# Fitting an antibody to a charged patch on HigA

How do you grip a surface where acidic and basic side chains crowd around an exposed phenylalanine? The ring invites burial, but any charge buried with it gives up water and needs a partner in return. That is the problem posed by our target, a HigA-family addiction module antidote protein from Bacillota.

Here is the target: MKSNHDISAIPPETVIWEQIRMHNMKKEEFTDRMFLSKENADSLLNGKMKLTYDIALRLKHVFGNSTDFWLNLESAYRKNKSELFK

And here is our starting antibody Fv: VH: QVQLKESGPGLVAPSQSLSITCTVSGFSLTEYGVHWVRQPPGKGLEWLGVIRRYGGKAYNSALMSRVSISKDNSKSQVFLKMKSLQTDDTAMYYCARSPGTYWSDGVPMEYWGQGTSVTVSS VL: QAVVTQESALTTSPGETVTLTCRSSTGAVTTSNEANWVQEKPDHLFTGLIGGTSNRAPGVPARFSGSLIGDKAALTITGAQTEDEAIYFCALQFSITAVFGGGTKLTVL

Co-folded model of the target and the binder:
Amino acid sequence: MKSNHDISAIPPETVIWEQIRMHNMKKEEFTDRMFLSKENADSLLNGKMKLTYDIALRLKHVFGNSTDFWLNLESAYRKNKSELFK
Amino acid sequence: QVQLKESGPGLVAPSQSLSITCTVSGFSLTEYGVHWVRQPPGKGLEWLGVIRRYGGKAYNSALMSRVSISKDNSKSQVFLKMKSLQTDDTAMYYCARSPGTYWSDGVPMEYWGQGTSVTVSS
Amino acid sequence: QAVVTQESALTTSPGETVTLTCRSSTGAVTTSNEANWVQEKPDHLFTGLIGGTSNRAPGVPARFSGSLIGDKAALTITGAQTEDEAIYFCALQFSITAVFGGGTKLTVL
Repeated sequence: MKSNHDISAIPPETVIWEQIRMHNMKKEEFTDRMFLSKENADSLLNGKMKLTYDIALRLKHVFGNSTDFWLNLESAYRKNKSELFK
Repeated sequence: QVQLKESGPGLVAPSQSLSITCTVSGFSLTEYGVHWVRQPPGKGLEWLGVIRRYGGKAYNSALMSRVSISKDNSKSQVFLKMKSLQTDDTAMYYCARSPGTYWSDGVPMEYWGQGTSVTVSS
Repeated sequence: QAVVTQESALTTSPGETVTLTCRSSTGAVTTSNEANWVQEKPDHLFTGLIGGTSNRAPGVPARFSGSLIGDKAALTITGAQTEDEAIYFCALQFSITAVFGGGTKLTVL
């Protein structure tokens, strides 16, 4: 069950939380550096927000990974989720 | 009680650099960010950039190659630097406080300084 | 760079409701644009009114409200007063940057 769908579909917010922890960043500081409201940051970190190009660009500015890295995480997650509900 | 005051050179020659200092009182730069905005004579407002309480920065994309913003929290000062000034950089220059807290929406500029006039002329 | 457009001038009377609008060249204005409204009174007296589309700054009279109407951000003054005669600028966030509109001169006769 965890093979093709779960491995290729790590939720983007899981990777974001790992980056926050690795940078010793508080949630408040992440929210500020992302230029997000509290509500939008909560939505992103709880997996309730689509990781758009705009959000990917902000994540690049905060953590240094490429915009394509973040977009590919979102694309893989959405593809896996769509296949589960077919 | 909340105050922001801009201090700049007044007159700058073309091709030279501009430095403006925003001195704040009644709040801490560790709690609130500061925006820089300018208004050319007879025209509207142009956002130049922001420095956030945690030091995050963003700039007007048309100007980002020649604008930088920094601060000194202990002196309650925010600095605007612009290079390669031209006559169309003549404007009133303002600093404005953003709300402190988790809320970061880019532009609730509640309190403004009185502005400082900068003229770019030979 | 995005262009933000406002009415150049509007006229109203004391007690009337007036709505100022703020349009984006990139498409419909949404909450992600974090619309902000700033008032300029004579002698370059600037005061922030609304941020985050609808959040009034502390001390701003309740007659000022912000919203989204259709594809635009809107500032509504319900029961305009003579002291509301001013220039009103909106600003929209695009990613981590912001763009001001041209400003609306509101006359209250």

H: and L: mark the antibody's heavy and light chains, and target residues carry no prefix. Numbering is sequential along each chain. All structures and binding effects here are computed, not measured. Each mutant is built on the best design so far, the incumbent, and compared with it.

## 1. H:R52T/H:Y54W

We begin in CDR-H2. H:R52 forms a salt bridge with D32 and rests on F35, while H:Y54 lies across E28, E29 and D32. The prediction for this mutant reads: likely looser than the incumbent. No reliable pose emerges, so we can only suspect the lost charge or the larger ring.

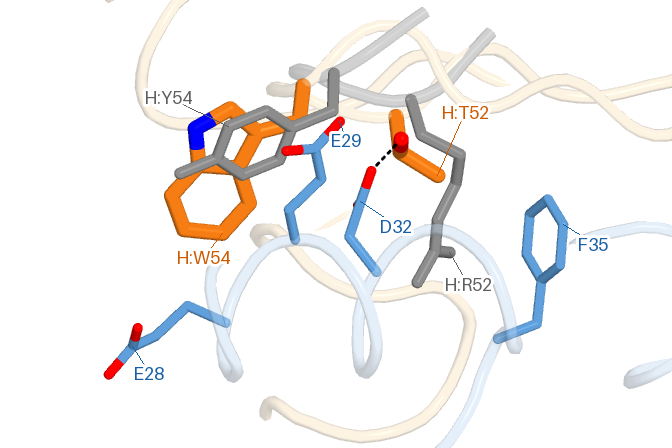
H:Y54W and H:R52T near E28, E29, D32 and F35, with old side chains gray, new ones orange and target residues blue. Only one of the repeated predictions is pictured each time, with dashes for its possible hydrogen bonds; the text follows the consensus of the predictions, so the two can differ.

## 2. H:V50A/H:Y102S

H:V50 touches F35, and H:Y102, in CDR-H3, leans on K38. Set against the incumbent, the mutant's predicted binding is judged worse. Its placement is uncertain, but shrinking both side chains plausibly costs packing.

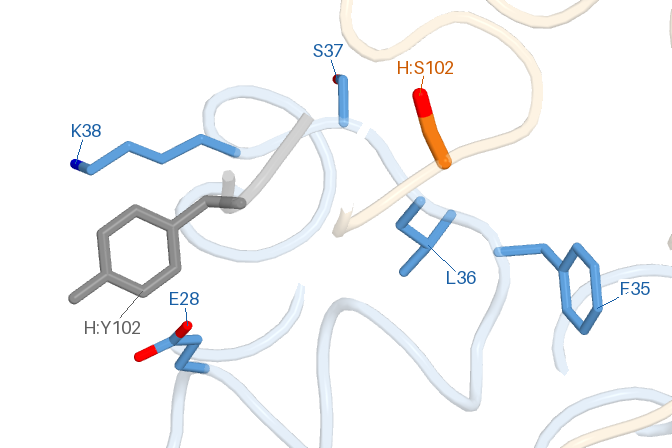
H:Y102S laid onto the incumbent's pose, with E28, F35, L36, S37 and K38.

## 3. H:Y54G/H:Y102L

Now we replace both tyrosines, one covering the acidic helix and one against K38. With this pair, predicted binding suffers. There are no dependable contacts to inspect, though glycine and leucine may be poor substitutes for broad rings.

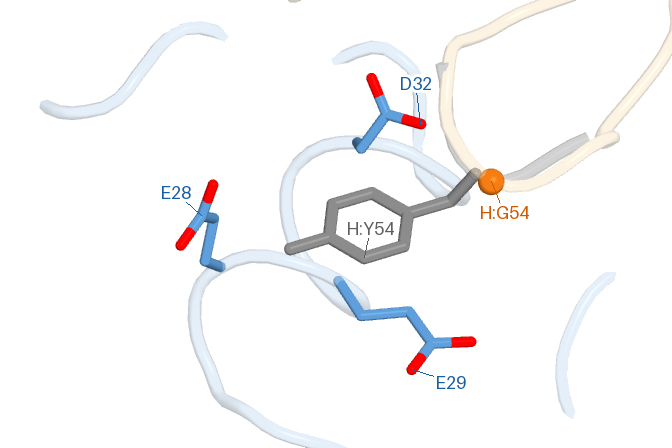
H:Y54G laid onto the incumbent's pose, with E28, E29 and D32.

## 4. H:Y54G/L:E34Y

The same glycine mutation over the acidic helix now accompanies a change at L:E34, a CDR-L1 residue that grazes S37. Together they are expected to make a looser binder. The pose is again unresolved. Removal of the H:Y54 ring is the common suspect, although it is never tested alone.

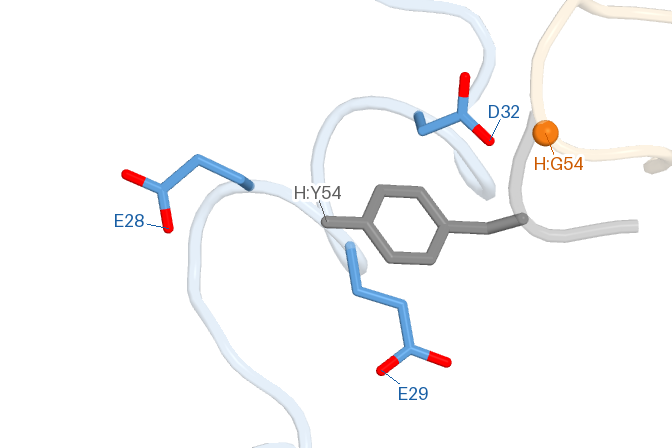
H:Y54G beside E28, E29 and D32.

## 5. H:R53Q/L:S95D

H:R53 pairs with E28, while L:S95, in CDR-L3, hydrogen-bonds to D54 and, through its backbone, to R58. The computed outcome is a loss of binding. Without a trustworthy pose we reason from chemistry: glutamine gives up a salt bridge, and aspartate may repel D54.

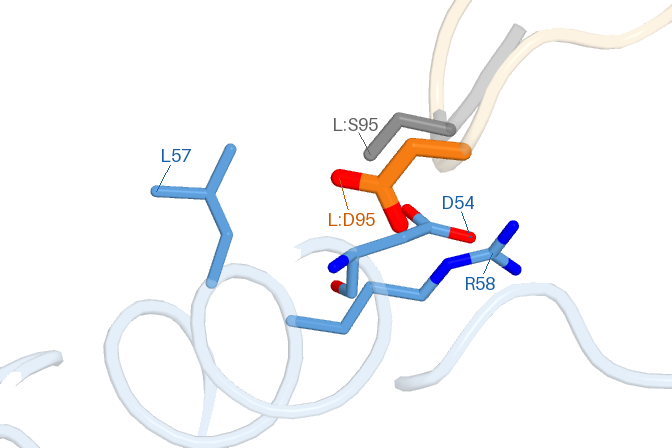
L:S95D laid onto the incumbent's pose, with D54, L57 and R58.

## 6. H:Y54F/H:T101K

Here H:Y54 loses the hydroxyl that bonds to E28, and H:T101, which has no steady contact, becomes lysine. On evaluation, this mutant is predicted to bind more strongly, and it becomes the incumbent.

H:F54 keeps the packing and the backbone bond to D32, and adds a backbone bond to R33. L:S95 now reaches R58 with its side chain instead of its backbone. H:K101 only brushes E28 and D32, though its charge may complement them. Either mutation could be responsible.

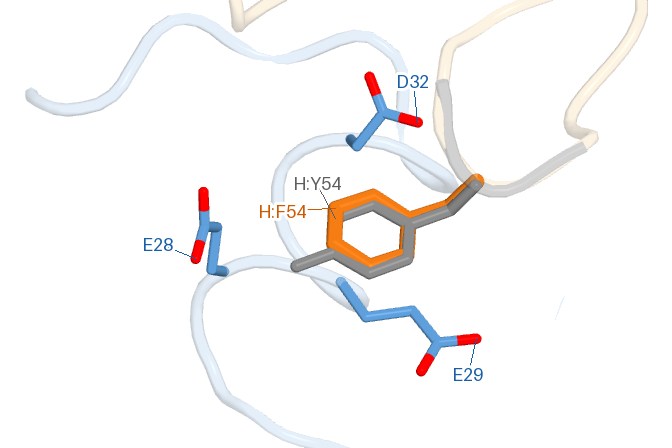
H:Y54F beside E28, E29 and D32.

## 7. H:S104G/L:Q93R

H:S104 skims S37. L:Q93, initially bonded to the F35 backbone, has no persistent contact in the incumbent. The prediction comes back as likely tighter, so we carry both mutations forward.

Neither new residue makes much contact, but H:W103 gains a backbone-to-backbone hydrogen bond with S37. Perhaps the neighboring glycine lets CDR-H3 settle against the target's loop.

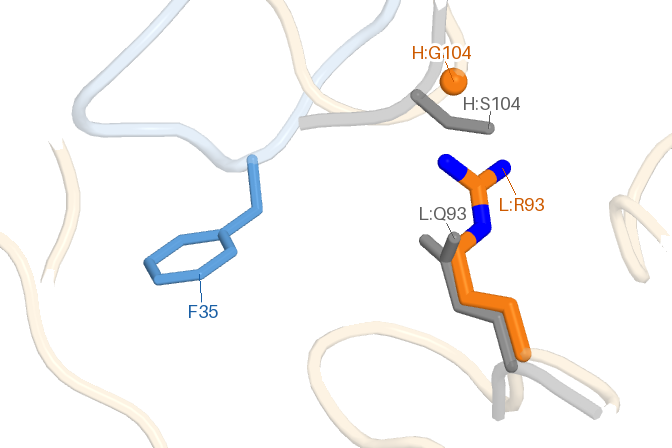
H:S104G and L:Q93R, shown with F35.

## 8. H:R52T/H:G56A

We again give up the salt bridge from H:R52 to D32, this time adding a methyl group at H:G56, which hardly reaches F35. Compared with the incumbent, modelled binding is judged better, and this mutant takes over.

H:T52 hydrogen-bonds to D32 and still lies against F35, while H:A56 meets R33 and F35. Elsewhere, L:S95 loses its bond to R58, and L:R93 sits near that like charge. Closer packing may outweigh those costs. Remember that the same threonine appeared in our first mutant: a pair's result need not apply to each member.

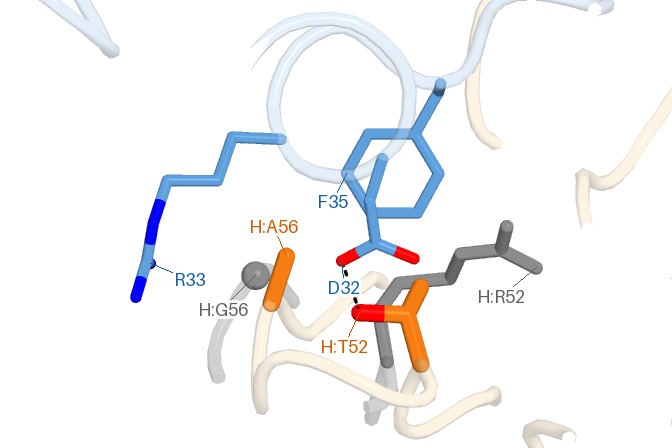
H:R52T and H:G56A beside D32, R33 and F35.

## 9. H:T52I/H:A56K

Stay with those positions, threonine bonded to D32 and alanine against R33 and F35. With isoleucine and lysine there, predicted binding suffers.

Isoleucine still packs but cannot make the hydrogen bond, and lysine puts positive charge beside R33. The pose shifts, H:R53 trades E28 for D32, and H:F54 loses its backbone bonds. Either chemical mismatch could drive that movement.

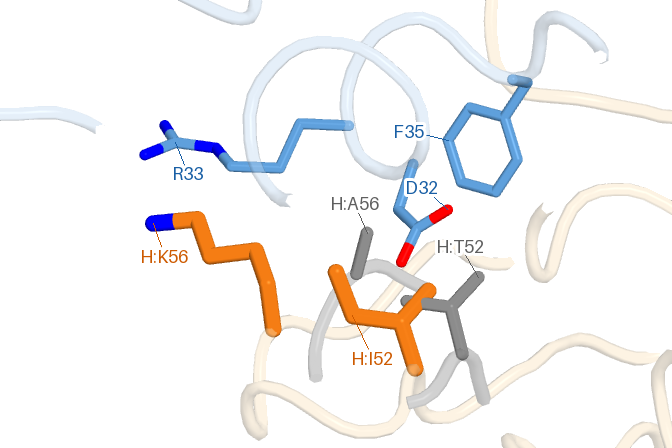
H:T52I and H:A56K beside D32, R33 and F35.

## 10. H:F54N/H:G55K

H:F54 covers E28, E29 and D32, while H:G55 just grazes D32. These mutations are predicted to make a far looser binder. No convincing pose is found, but asparagine probably cannot replace the ring's surface, and the loop may need glycine's flexibility.

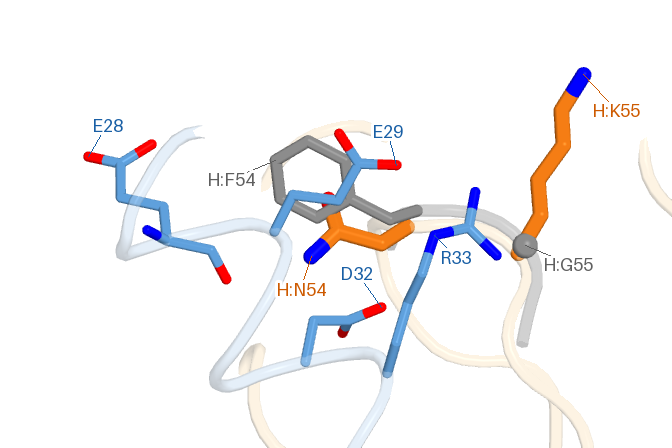
H:F54N and H:G55K laid onto the incumbent's pose, with E28, E29, D32 and R33.

## 11. H:A58F/H:D105Y

H:A58 sits against F35, and H:D105 hydrogen-bonds to the K38 backbone. The outcome of making both aromatic is a large predicted loss of binding. The geometry is unsettled, so crowding around F35 and loss of that bond remain guesses.

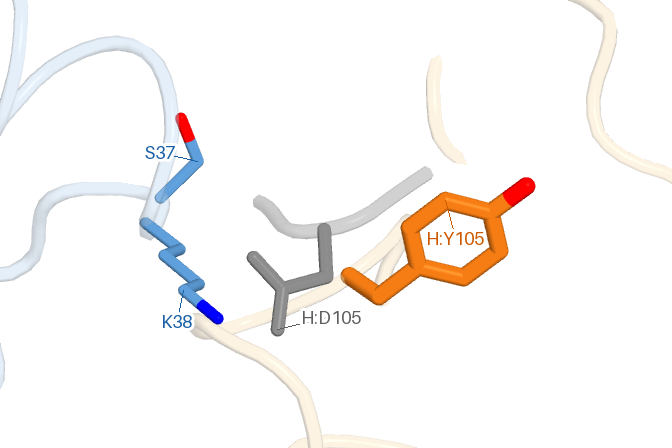
H:D105Y laid onto the incumbent's pose, with S37 and K38.

## 12. H:F54D/L:S95N

Next we change the ring on the acidic helix and the serine bonded to the target's D54. Once evaluated, this mutant is expected to bind far more weakly. We have no reliable structure, but a carboxylate facing E28, E29 and D32 would likely be repelled.

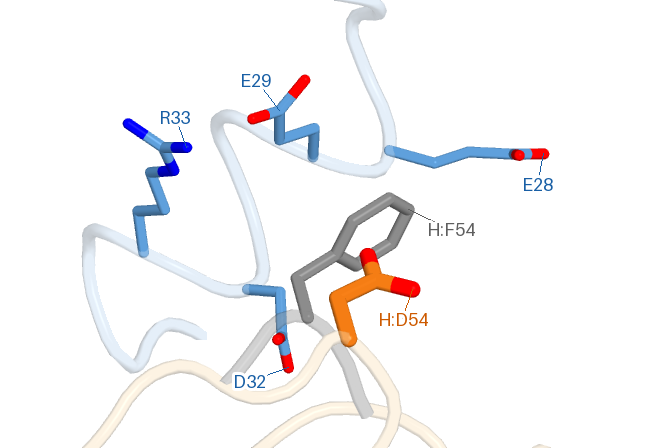
H:F54D beside E28, E29, D32 and R33.

## 13. H:T52S/H:F54I

H:T52 touches D32 and F35, and H:F54 spans the helix. One stays a hydroxyl residue, the other stays hydrophobic. The computed verdict: likely much looser than the incumbent.

Serine keeps the D32 hydrogen bond but loses the packing. Isoleucine touches E29, D32 and R33, yet loses E28 and the backbone bonds. New contacts elsewhere, including L:I96 against the target's histidine H61, do not compensate. Shape seems to matter as well as polarity.

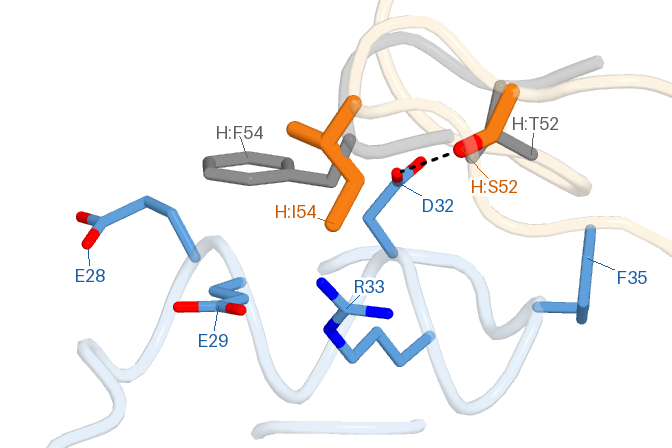
H:F54I and H:T52S beside E28, E29, D32, R33 and F35.

## 14. H:V50P/H:R53K

By now H:V50 scarcely reaches F35, while H:R53 still pairs with E28. Weighed against the incumbent, predicted binding is judged about equivalent, and the incumbent stays. Lysine preserves the salt bridge and proline remains peripheral, which suggests that either positive side chain can serve E28.

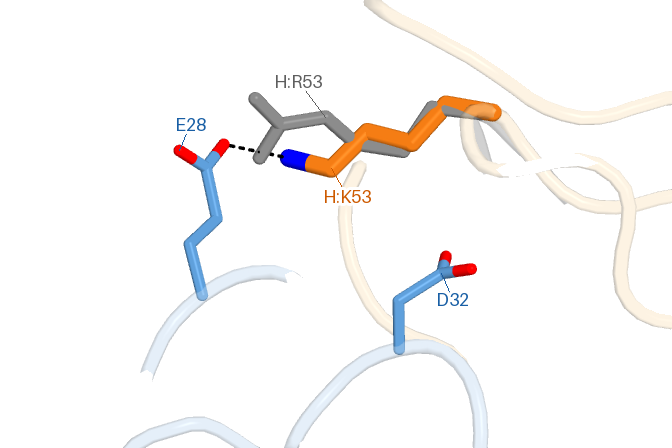
H:R53K beside E28 and D32.

## 15. H:F54R/H:D105E

Suppose we replace the ring on the acidic helix with arginine, and lengthen the aspartate bonded to the K38 backbone. In this case, predicted binding suffers badly.

Arginine lies against E28 and D32 without forming a salt bridge, and the backbone bonds disappear. H:R53 and H:Y102 both let go of E28, and H:E105 finds no stable partner. Opposite charge alone is apparently not enough, though the glutamate may share the blame.

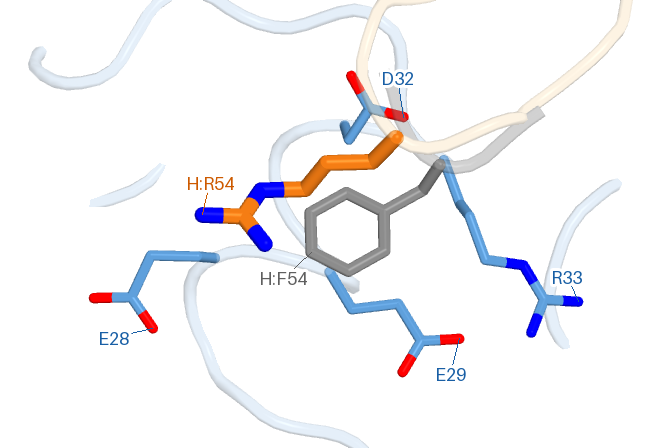
H:F54R beside E28, E29, D32 and R33.

## 16. H:F54Y/H:D105S

At the same positions, the ring over the helix regains its hydroxyl and serine replaces the aspartate at K38. This is expected to leave the binder neither tighter nor looser, so we keep the incumbent.

Tyrosine reproduces phenylalanine's packing and backbone bonds, while serine makes no lasting contact. Unless opposing effects cancel, either ring serves and the K38 bond is dispensable.

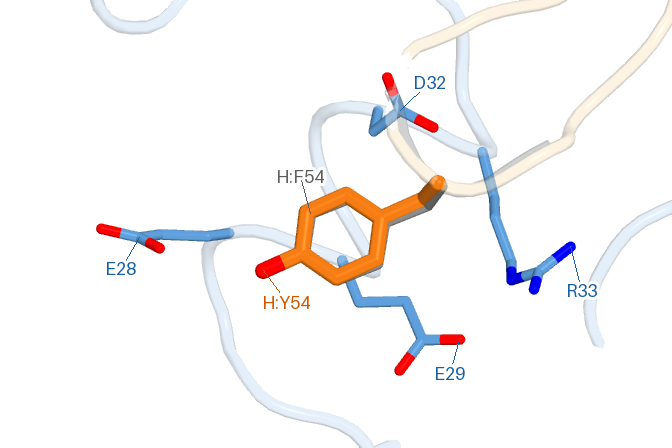
H:F54Y beside E28, E29, D32 and R33.

## 17. H:D105G/L:S95N

These mutations alter the hydrogen-bond partners of the K38 backbone and of D54. The predicted outcome is a loss of binding.

Glycine only brushes F35, but asparagine bonds to both D54 and R58, so the contacts do not readily explain the result. Since serine seemed tolerable in place of H:D105, extra loop flexibility or a poorly accommodated asparagine may matter more than the lost bond.

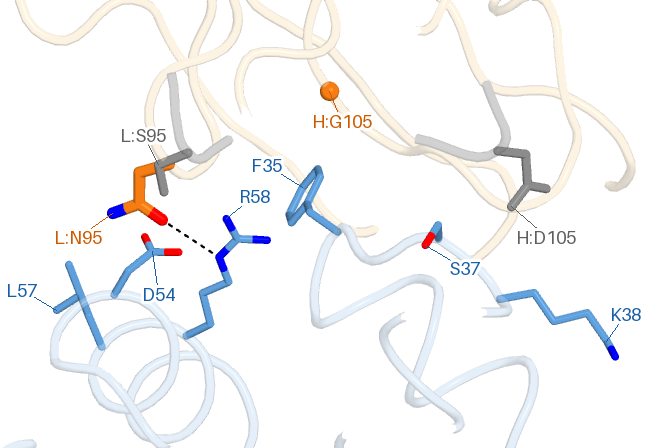
L:S95N and H:D105G with F35, S37, K38, D54, L57 and R58.

## What this target wants

Our best design is mutant 8, which carries H:R52T/H:Y54F/H:G56A/H:T101K/H:S104G/L:Q93R. It is predicted to bind far better than the start, with moderate confidence in the modelled interface.

Here is its sequence: VH: QVQLKESGPGLVAPSQSLSITCTVSGFSLTEYGVHWVRQPPGKGLEWLGVITRFGAKAYNSALMSRVSISKDNSKSQVFLKMKSLQTDDTAMYYCARSPGKYWGDGVPMEYWGQGTSVTVSS VL: QAVVTQESALTTSPGETVTLTCRSSTGAVTTSNEANWVQEKPDHLFTGLIGGTSNRAPGVPARFSGSLIGDKAALTITGAQTEDEAIYFCALRFSITAVFGGGTKLTVL

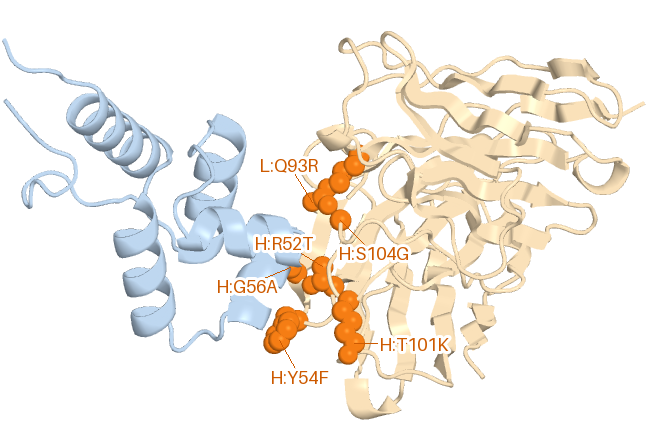
The whole final complex, with the target pale blue, the binder pale orange and side chains that differ from the start as orange spheres.

The predictions favor a flat ring over the acidic helix: H:F54 or tyrosine, with its backbone bonded to D32 and R33. Beside it they favor a positive partner for E28, either H:R53 or lysine, and H:T52, which combines a hydrogen bond to D32 with packing.

Around F35, they favor compact H:A56 and H:A58, with H:W103 and L:I96 completing the hydrophobic surround. H:Y102 stretches from the helix to K38, the H:W103 backbone holds S37, and L:R93 bonds to the F35 backbone. Small, neutral L:S95 suits D54.

Because the mutations come in pairs, the warnings are inferences. The predictions argue against nonaromatic replacements for H:F54, bulky residues in place of the alanines around F35, a positive charge beside R33, and negative charges facing the acidic helix or D54.